Designing a minibinder against a Synechococcus histidine kinase-like ATPase domain

The target was a histidine kinase-like ATPase domain protein from an unclassified Synechococcus.

Target sequence: MDNTINKQKPEKYEAPASMEFWDNFTDFATDQIKHSPLDESRAYKLRLAYEELISNIIRYANNATDQEGDFARLEVSLSIKTIDSKPWLILQTKDNGVQFNPNFYNRSPIDTEQPVAERQIGGLGIFLIEQSVDKATYEWRDNKNVYQLKMSC

Starting minibinder: MDDLEELAEYAIELVDRLARFAKKDPELLEEAKKLKSKLRNAYREAVRKIKNGEDYEEAYDELAKVFIKGFKKLLKKIDEIAEERDRDRDRDR

Predicted complex (target, then binder):
Amino acid sequence: MDNTINKQKPEKYEAPASMEFWDNFTDFATDQIKHSPLDESRAYKLRLAYEELISNIIRYANNATDQEGDFARLEVSLSIKTIDSKPWLILQTKDNGVQFNPNFYNRSPIDTEQPVAERQIGGLGIFLIEQSVDKATYEWRDNKNVYQLKMSC
Amino acid sequence: MDDLEELAEYAIELVDRLARFAKKDPELLEEAKKLKSKLRNAYREAVRKIKNGEDYEEAYDELAKVFIKGFKKLLKKIDEIAEERDRDRDRDR
């Protein structure tokens, strides 16, 4: 009934990659996921992975200064695609910050090939994302980091 | 030592984020509280081991294991809560 109204909802949100916009990023994803076909537990897990991903992006964009400065731009979008005859919810982020490949599924938080400090911060967050979503992917494209968090519906 | 504190604080922050999303479910909040206590204790133990000359990387990995194990348990708890809610709705039909 009223859900057939001509009003368009934003399917993308873009802002500086900073904690100032944390609530905006989290509210966008919470609203989009809430109206998705995911059940309650999988919706919670996707939101956890998303917030961890955004937190890491914001951390990398805020290099060595907590003062006012130029921040990388971060765009978040959500879409549904059919893959192998099944609907998949895809939450995508793009940022023009420093290149960072998390090497999803190719590292152990305990058995690492990197210095301890890098394993601790990156490894646990990457582990959380890997455990919370069905598939996570990374691509460096058009001078941007492109992350995708994917949930089968 | 600073790296260990950062790991412990980071792990506790992740647990807090999980607890916030549970809409204050009492069982999930209690499990999150228990895990935070375990993480704080594991941090203190890791610091003690390093001060006693034990291997830094091993002490660090032990702290990370507490988080990994506890976080998996919290994720399973979320699944259990959701399944209980689905069963309750189906029985009330």
């Amino acid at each position: 009934m009223d859900n057939t109204i001509n009003k368009q909802k934003p399917e993308k949100y873009e802002a500086p990659a900073s904690m100032e916009f944390w609530d905006n990023f989290t509210d966008f994803a919470t609203d989009q996921i809430k109206h998705s076909p995911l059940d309650e537990s999988r919706a919670y897990k996707l939101r956890l992975a998303y917030e961890e991903l955004i937190s890491n992006i914001i951390r990398y964009a805020n290099n060595a200064t907590d003062q006012e400065g130029d921040f990388a731009r971060l765009e978040v979008s959500l879409s549904i695609k059919t893959i192998d005859s099944k609907p998949w919810l895809i939450l995508q982020t793009k940022d023009n910050g420093v290149q960072f490949n998390p090497n999803f599924y190719n590292r152990s938080p305990i058995d690492t090939e990197q210095p301890v400090a890098e394993r601790q911060i990156g490894g646990l967050g990457i582990f959380l994302i890997e455990q919370s979503v069905d598939k996570a992917t990374y691509e460096w494209r058009d001078n941007k980091n492109v992350y995708q968090l994917k949930m089968s519906c | 030592m600073d790296d260990l504190e950062e790991l412990a604080e980071y792990a506790i922050e992740l647990v807090d984020r999980l607890a916030r999303f549970a809409k204050k479910d009492p069982e999930l909040l209690e499990e999150a509280k228990k895990l935070k206590s375990k993480l704080r204790n594991a941090y203190r133990e890791a610091v003690r081991k390093i001060k006693n000359g034990e291997d830094y990387e091993e002490a660090y990995d032990e702290l990370a294991k507490v988080f990994i194990k506890g976080f998996k348990k919290l994720l399973k708890k979320i699944d259990e809560i959701a399944e209980e809610r689905d069963r309750d709705r189906d029985r009330d039909r």

Every structure and outcome here reflects how a prediction model saw the interface, and none was measured in a laboratory.

We began with D79->H, in the binder's third helix, and the result was a large predicted loss. D79 had made a hydrogen bond to target S41 and a salt bridge with target K45. Histidine is bulkier and carries no negative charge, so it probably could not replace that pairing, although the complex was too uncertain to show where it went. The starting design remained the reference, the best so far and the basis for the next change.

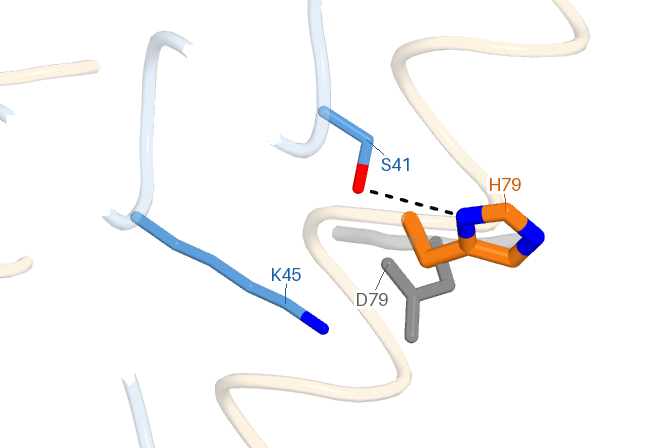
D79->H beside target S41 and K45, with the old side chain in gray, the new one in orange and target residues in blue. Here and below, any dashes link polar atoms that lie close in one sampled model; the discussion ignores those that don't recur across predictions.

K65->Y, on the same helix, left computed binding about level. The lysine had rested against I110 in a target loop, while the tyrosine found no consistent partner. That contact apparently mattered little, and the change was not kept.

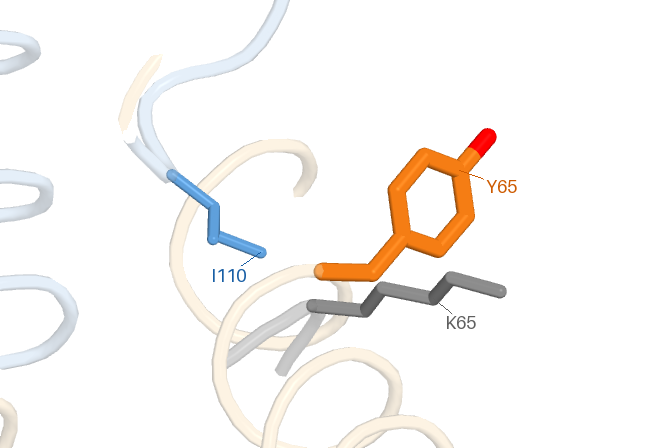
K65->Y with target I110.

With F71->M, also in helix 3, the prediction again hardly moved. Phenylalanine had packed against target L128, and methionine touched both L128 and F127. Elsewhere, binder D61 gained a salt bridge to target R119. A flexible hydrophobic chain seemed an adequate substitute for the ring, but the added contacts brought no advantage, so F71 stayed.

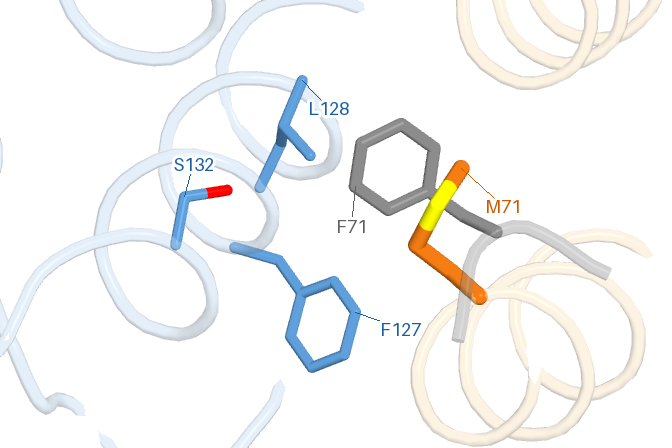
F71->M with target F127, L128 and S132.

Next came R17->M in the binder's first helix, and computed binding went up. Arginine had formed a hydrogen bond with target S55. Methionine gave that up and packed against target L48 and E52. An uncharged, greasy chain plausibly fitted better against the leucine and the carbon portion of the glutamate. This design became the reference.

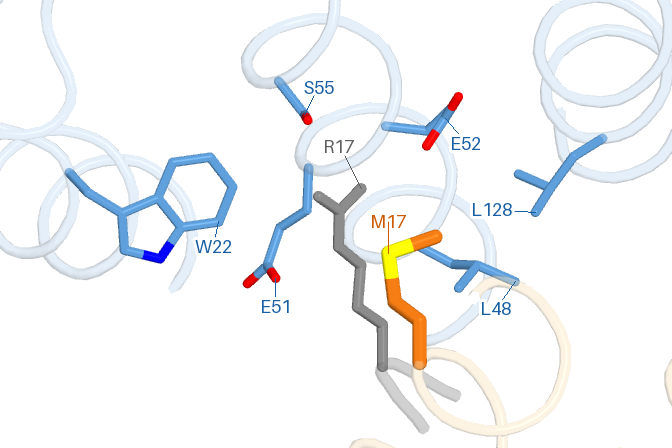
R17->M with target W22, L48, E51, E52, S55 and L128.

L75->F, back in helix 3, produced a predicted loss. Leucine had lain against target K45 and Q131, and phenylalanine reached L48 and S132 as well. However, a backbone hydrogen bond between binder A22 and target Y44 disappeared. The larger ring may have nudged the binder out of position, showing that touching more residues need not mean fitting better. We kept the leucine.

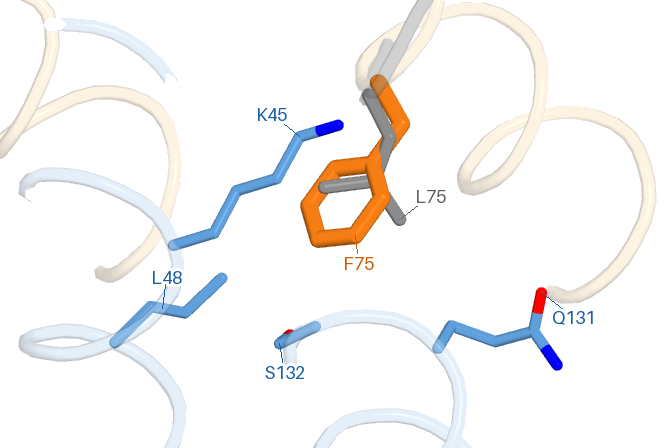
L75->F with target K45, L48, Q131 and S132.

When F21->A was made in helix 1, computed binding went down. The phenylalanine had spanned target Y44, L48 and E51, whereas alanine reached only Y44. A lone methyl group probably left this patch poorly covered and offered nothing in exchange. The reference stood.

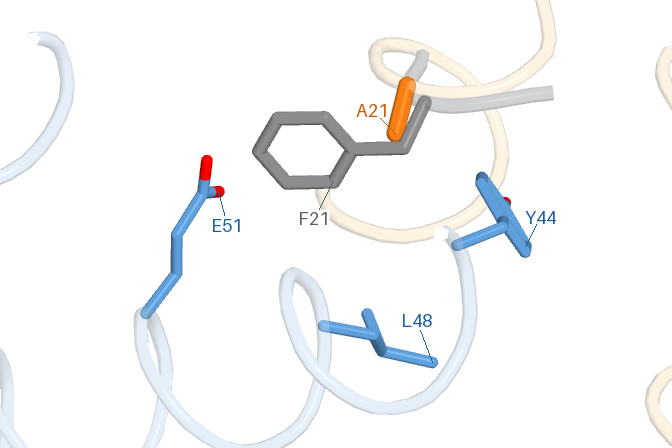
F21->A with target Y44, L48 and E51.

D79->H was then tried on the design carrying M17, and once more the predicted loss was large. No reliable binding arrangement emerged, where aspartate had engaged target S41 and K45. Seeing this in two backgrounds strengthened the inference that the small, negatively charged side chain helped anchor helix 3. D79 was retained.

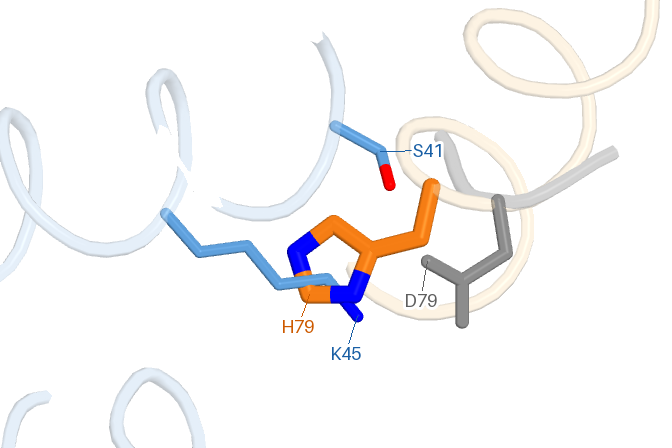
D79->H, laid onto the earlier design's pose, with target S41 and K45.

The change F21->H gave a large predicted gain. Like phenylalanine, histidine packed against target Y44 and E51. It no longer touched L48, but it added a hydrogen bond to E51. Alanine had also given up L48, so the comparison suggests that the benefit came from keeping a flat ring beside the tyrosine while offering a polar partner to the glutamate. The design with M17 and H21 became the reference.

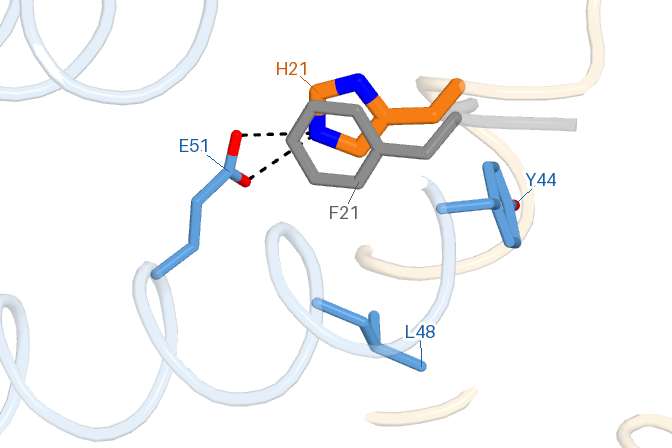
F21->H with target Y44, L48 and E51.

For R85->F, far along helix 3, the outcome was a predicted loss. Arginine had formed a salt bridge with target E40, which phenylalanine only grazed. A nonpolar ring cannot pair with a carboxylate, and the missing charge attraction is the likely explanation. R85 stayed.

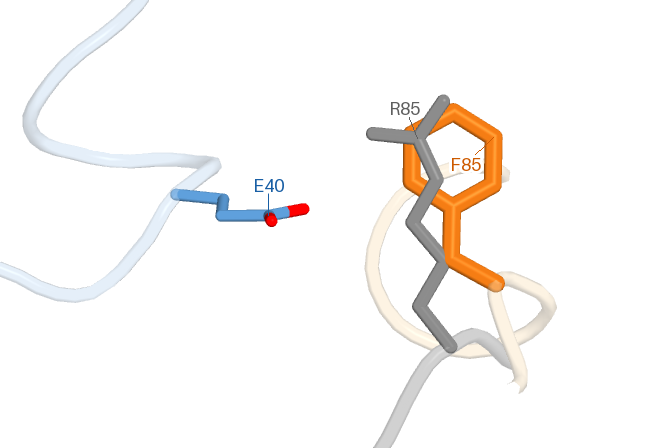
R85->F with target E40.

We returned to L75->F, now with H21 present, and computed binding went down sharply. As before, the ring added target L48 and S132 to the leucine's contacts with K45 and Q131. Crowding remained a reasonable guess, though the contacts did not explain why the penalty was greater this time. The change was again discarded.

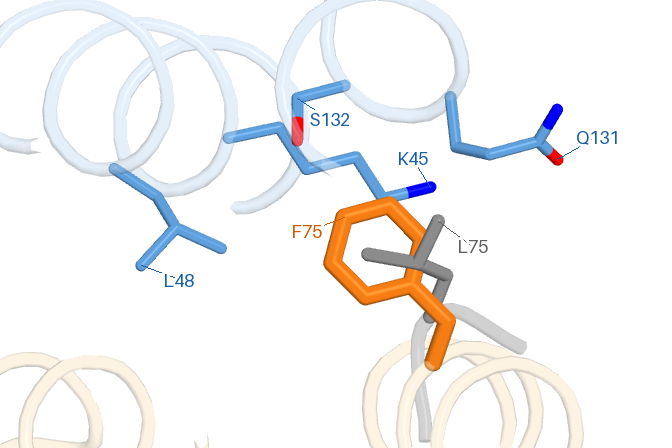
L75->F with target K45, L48, Q131 and S132.

F67->L, in helix 3, led to a large predicted loss. Phenylalanine had sat against target L124 and F127, a hydrophobic patch on one helix. With leucine, the binder could not be placed with confidence. Because leucine is also hydrophobic, the size or flat shape of the ring seemed to matter, and F67 was kept.

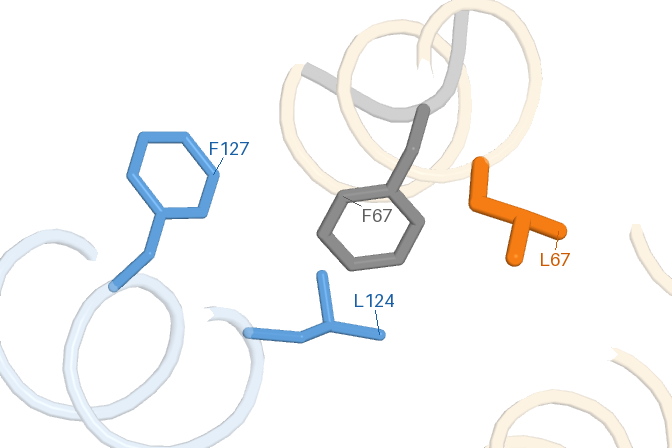
F67->L with target L124 and F127.

After Y60->W, earlier in the same helix, computed binding went down. Tyrosine had packed against I110 and T112 in the target loop, and tryptophan met V116 instead. Further along the interface, binder D79 lost its hydrogen bond to target S41. The bigger ring may have suited the loop poorly and shifted the helix as a whole. The reference kept its tyrosine.

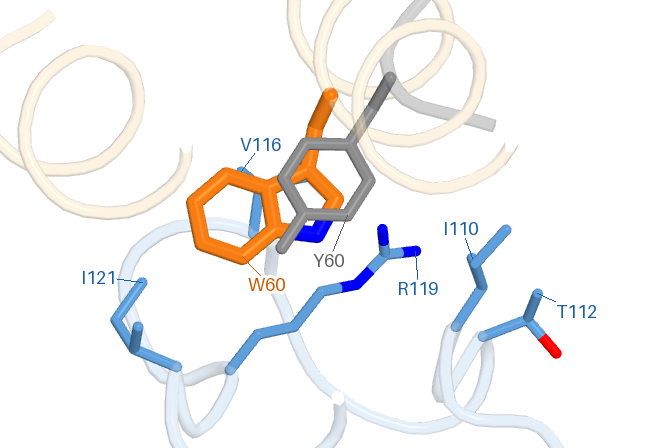
Y60->W with target I110, T112, V116, R119 and I121.

Then we tried F67->H, for which the predicted loss was large. The phenylalanine's packing on target L124 and F127 gave way to a complex too uncertain to interpret. Histidine is aromatic, but smaller and polar. It had found a glutamate to bond with at binder position 21, whereas these two target side chains offered no such partner, which may explain the contrast. The change was dropped.

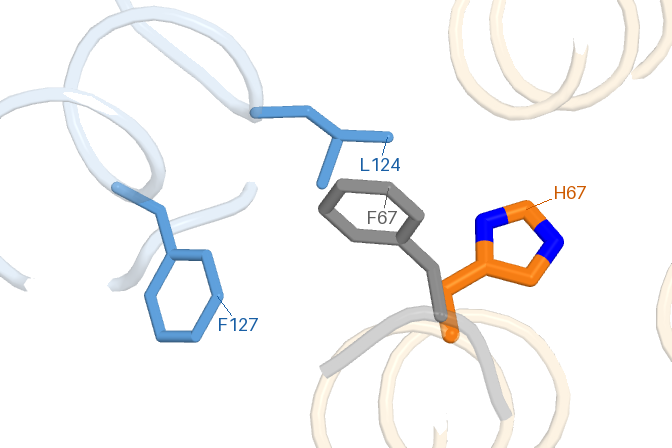
F67->H, laid onto the earlier design's pose, with target L124 and F127.

A64->D, one helical turn from binder F67, registered a predicted loss. Alanine had tucked against target I110. Aspartate lost that contact and merely brushed target L124. Placing a charge among hydrophobic side chains, with no compensating partner, was probably costly, and the alanine remained.

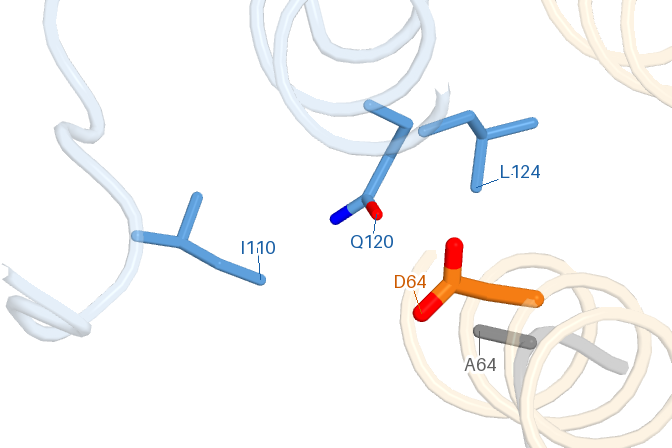
A64->D with target I110, Q120 and L124.

Y10->L, in helix 1, made no clear difference to computed binding. Tyrosine had hydrogen bonded to target E52 and to the backbone of Q120 and G125, while packing against Q120, L124 and G125. Leucine simply packed against target G122 and L124. Elsewhere, binder D61 came close to the like-charged target D111, and binder I78 lost contact with target K45. The contacts did not explain why giving up so much cost so little. Without a gain, Y10 stayed.

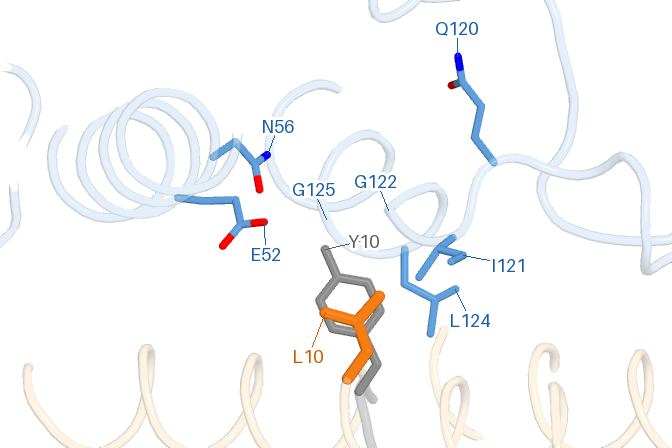
Y10->L with target E52, N56, Q120, I121, G122, L124 and G125.

With F67->I, computed binding went down steeply. Isoleucine held on to target L124 but lost F127, and binder M17 and F71 both lost contact with target L128. A new hydrogen bond from binder H21 to target R47 evidently did not compensate. Together with leucine and histidine, this suggested that a large nonpolar ring was needed to bridge L124 and F127, and perhaps to keep its neighbours seated. The reference was unchanged.

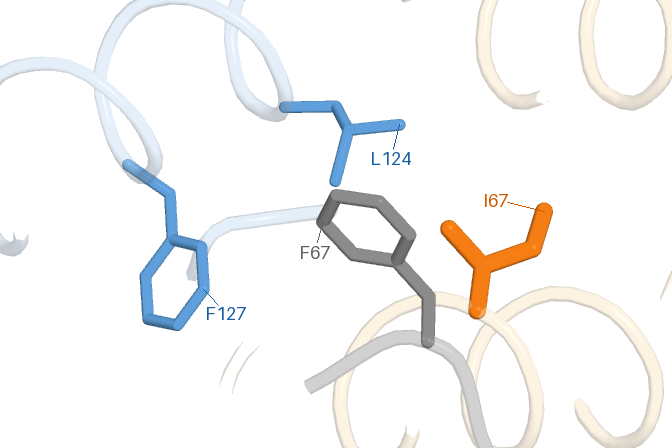
F67->I with target L124 and F127.

The best design overall therefore carried R17->M/F21->H. It showed a large predicted gain over the start, and its interface was modelled with confidence.

Final minibinder: MDDLEELAEYAIELVDMLARHAKKDPELLEEAKKLKSKLRNAYREAVRKIKNGEDYEEAYDELAKVFIKGFKKLLKKIDEIAEERDRDRDRDR

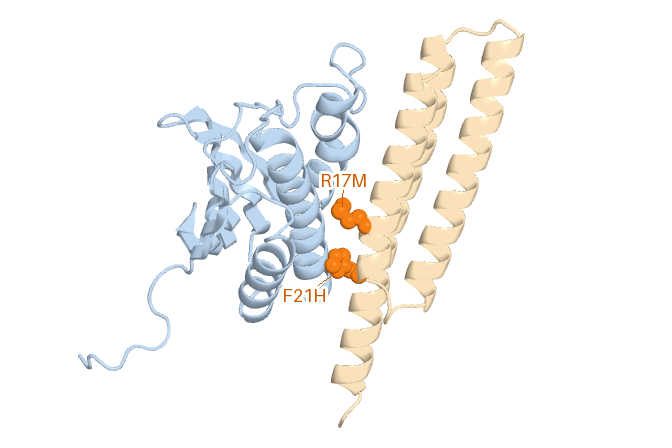
The whole final complex, with the target in pale blue, the binder in pale orange and the side chains that differ from the start as orange spheres.

So what did this target want from a binder? The predictions favored hydrophobic packing with well-placed polar partners around it. On binder helix 1, that meant methionine at 17, lying across target L48, E51, E52 and L128, and histidine at 21, resting on target Y44 and hydrogen bonding to E51. On helix 3, it meant phenylalanine at 67 against target L124 and F127, leucine at 75 against K45 and Q131, and tyrosine at 60 and alanine at 64 against the loop around I110. Charges were favored where they met an opposite charge, with binder D79 facing target K45 and binder R85 facing target E40. Binder positions 10, 65 and 71 tolerated the one substitution each received.

The predictions argued against extra bulk at binder positions 60 and 75, a charge at 64, trimming 21 to alanine, a smaller or polar side chain at 67, and giving up the salt bridge at either 79 or 85. They favored matching each side chain to the shape and chemistry of the patch it faced, since extra contacts alone did not raise computed binding.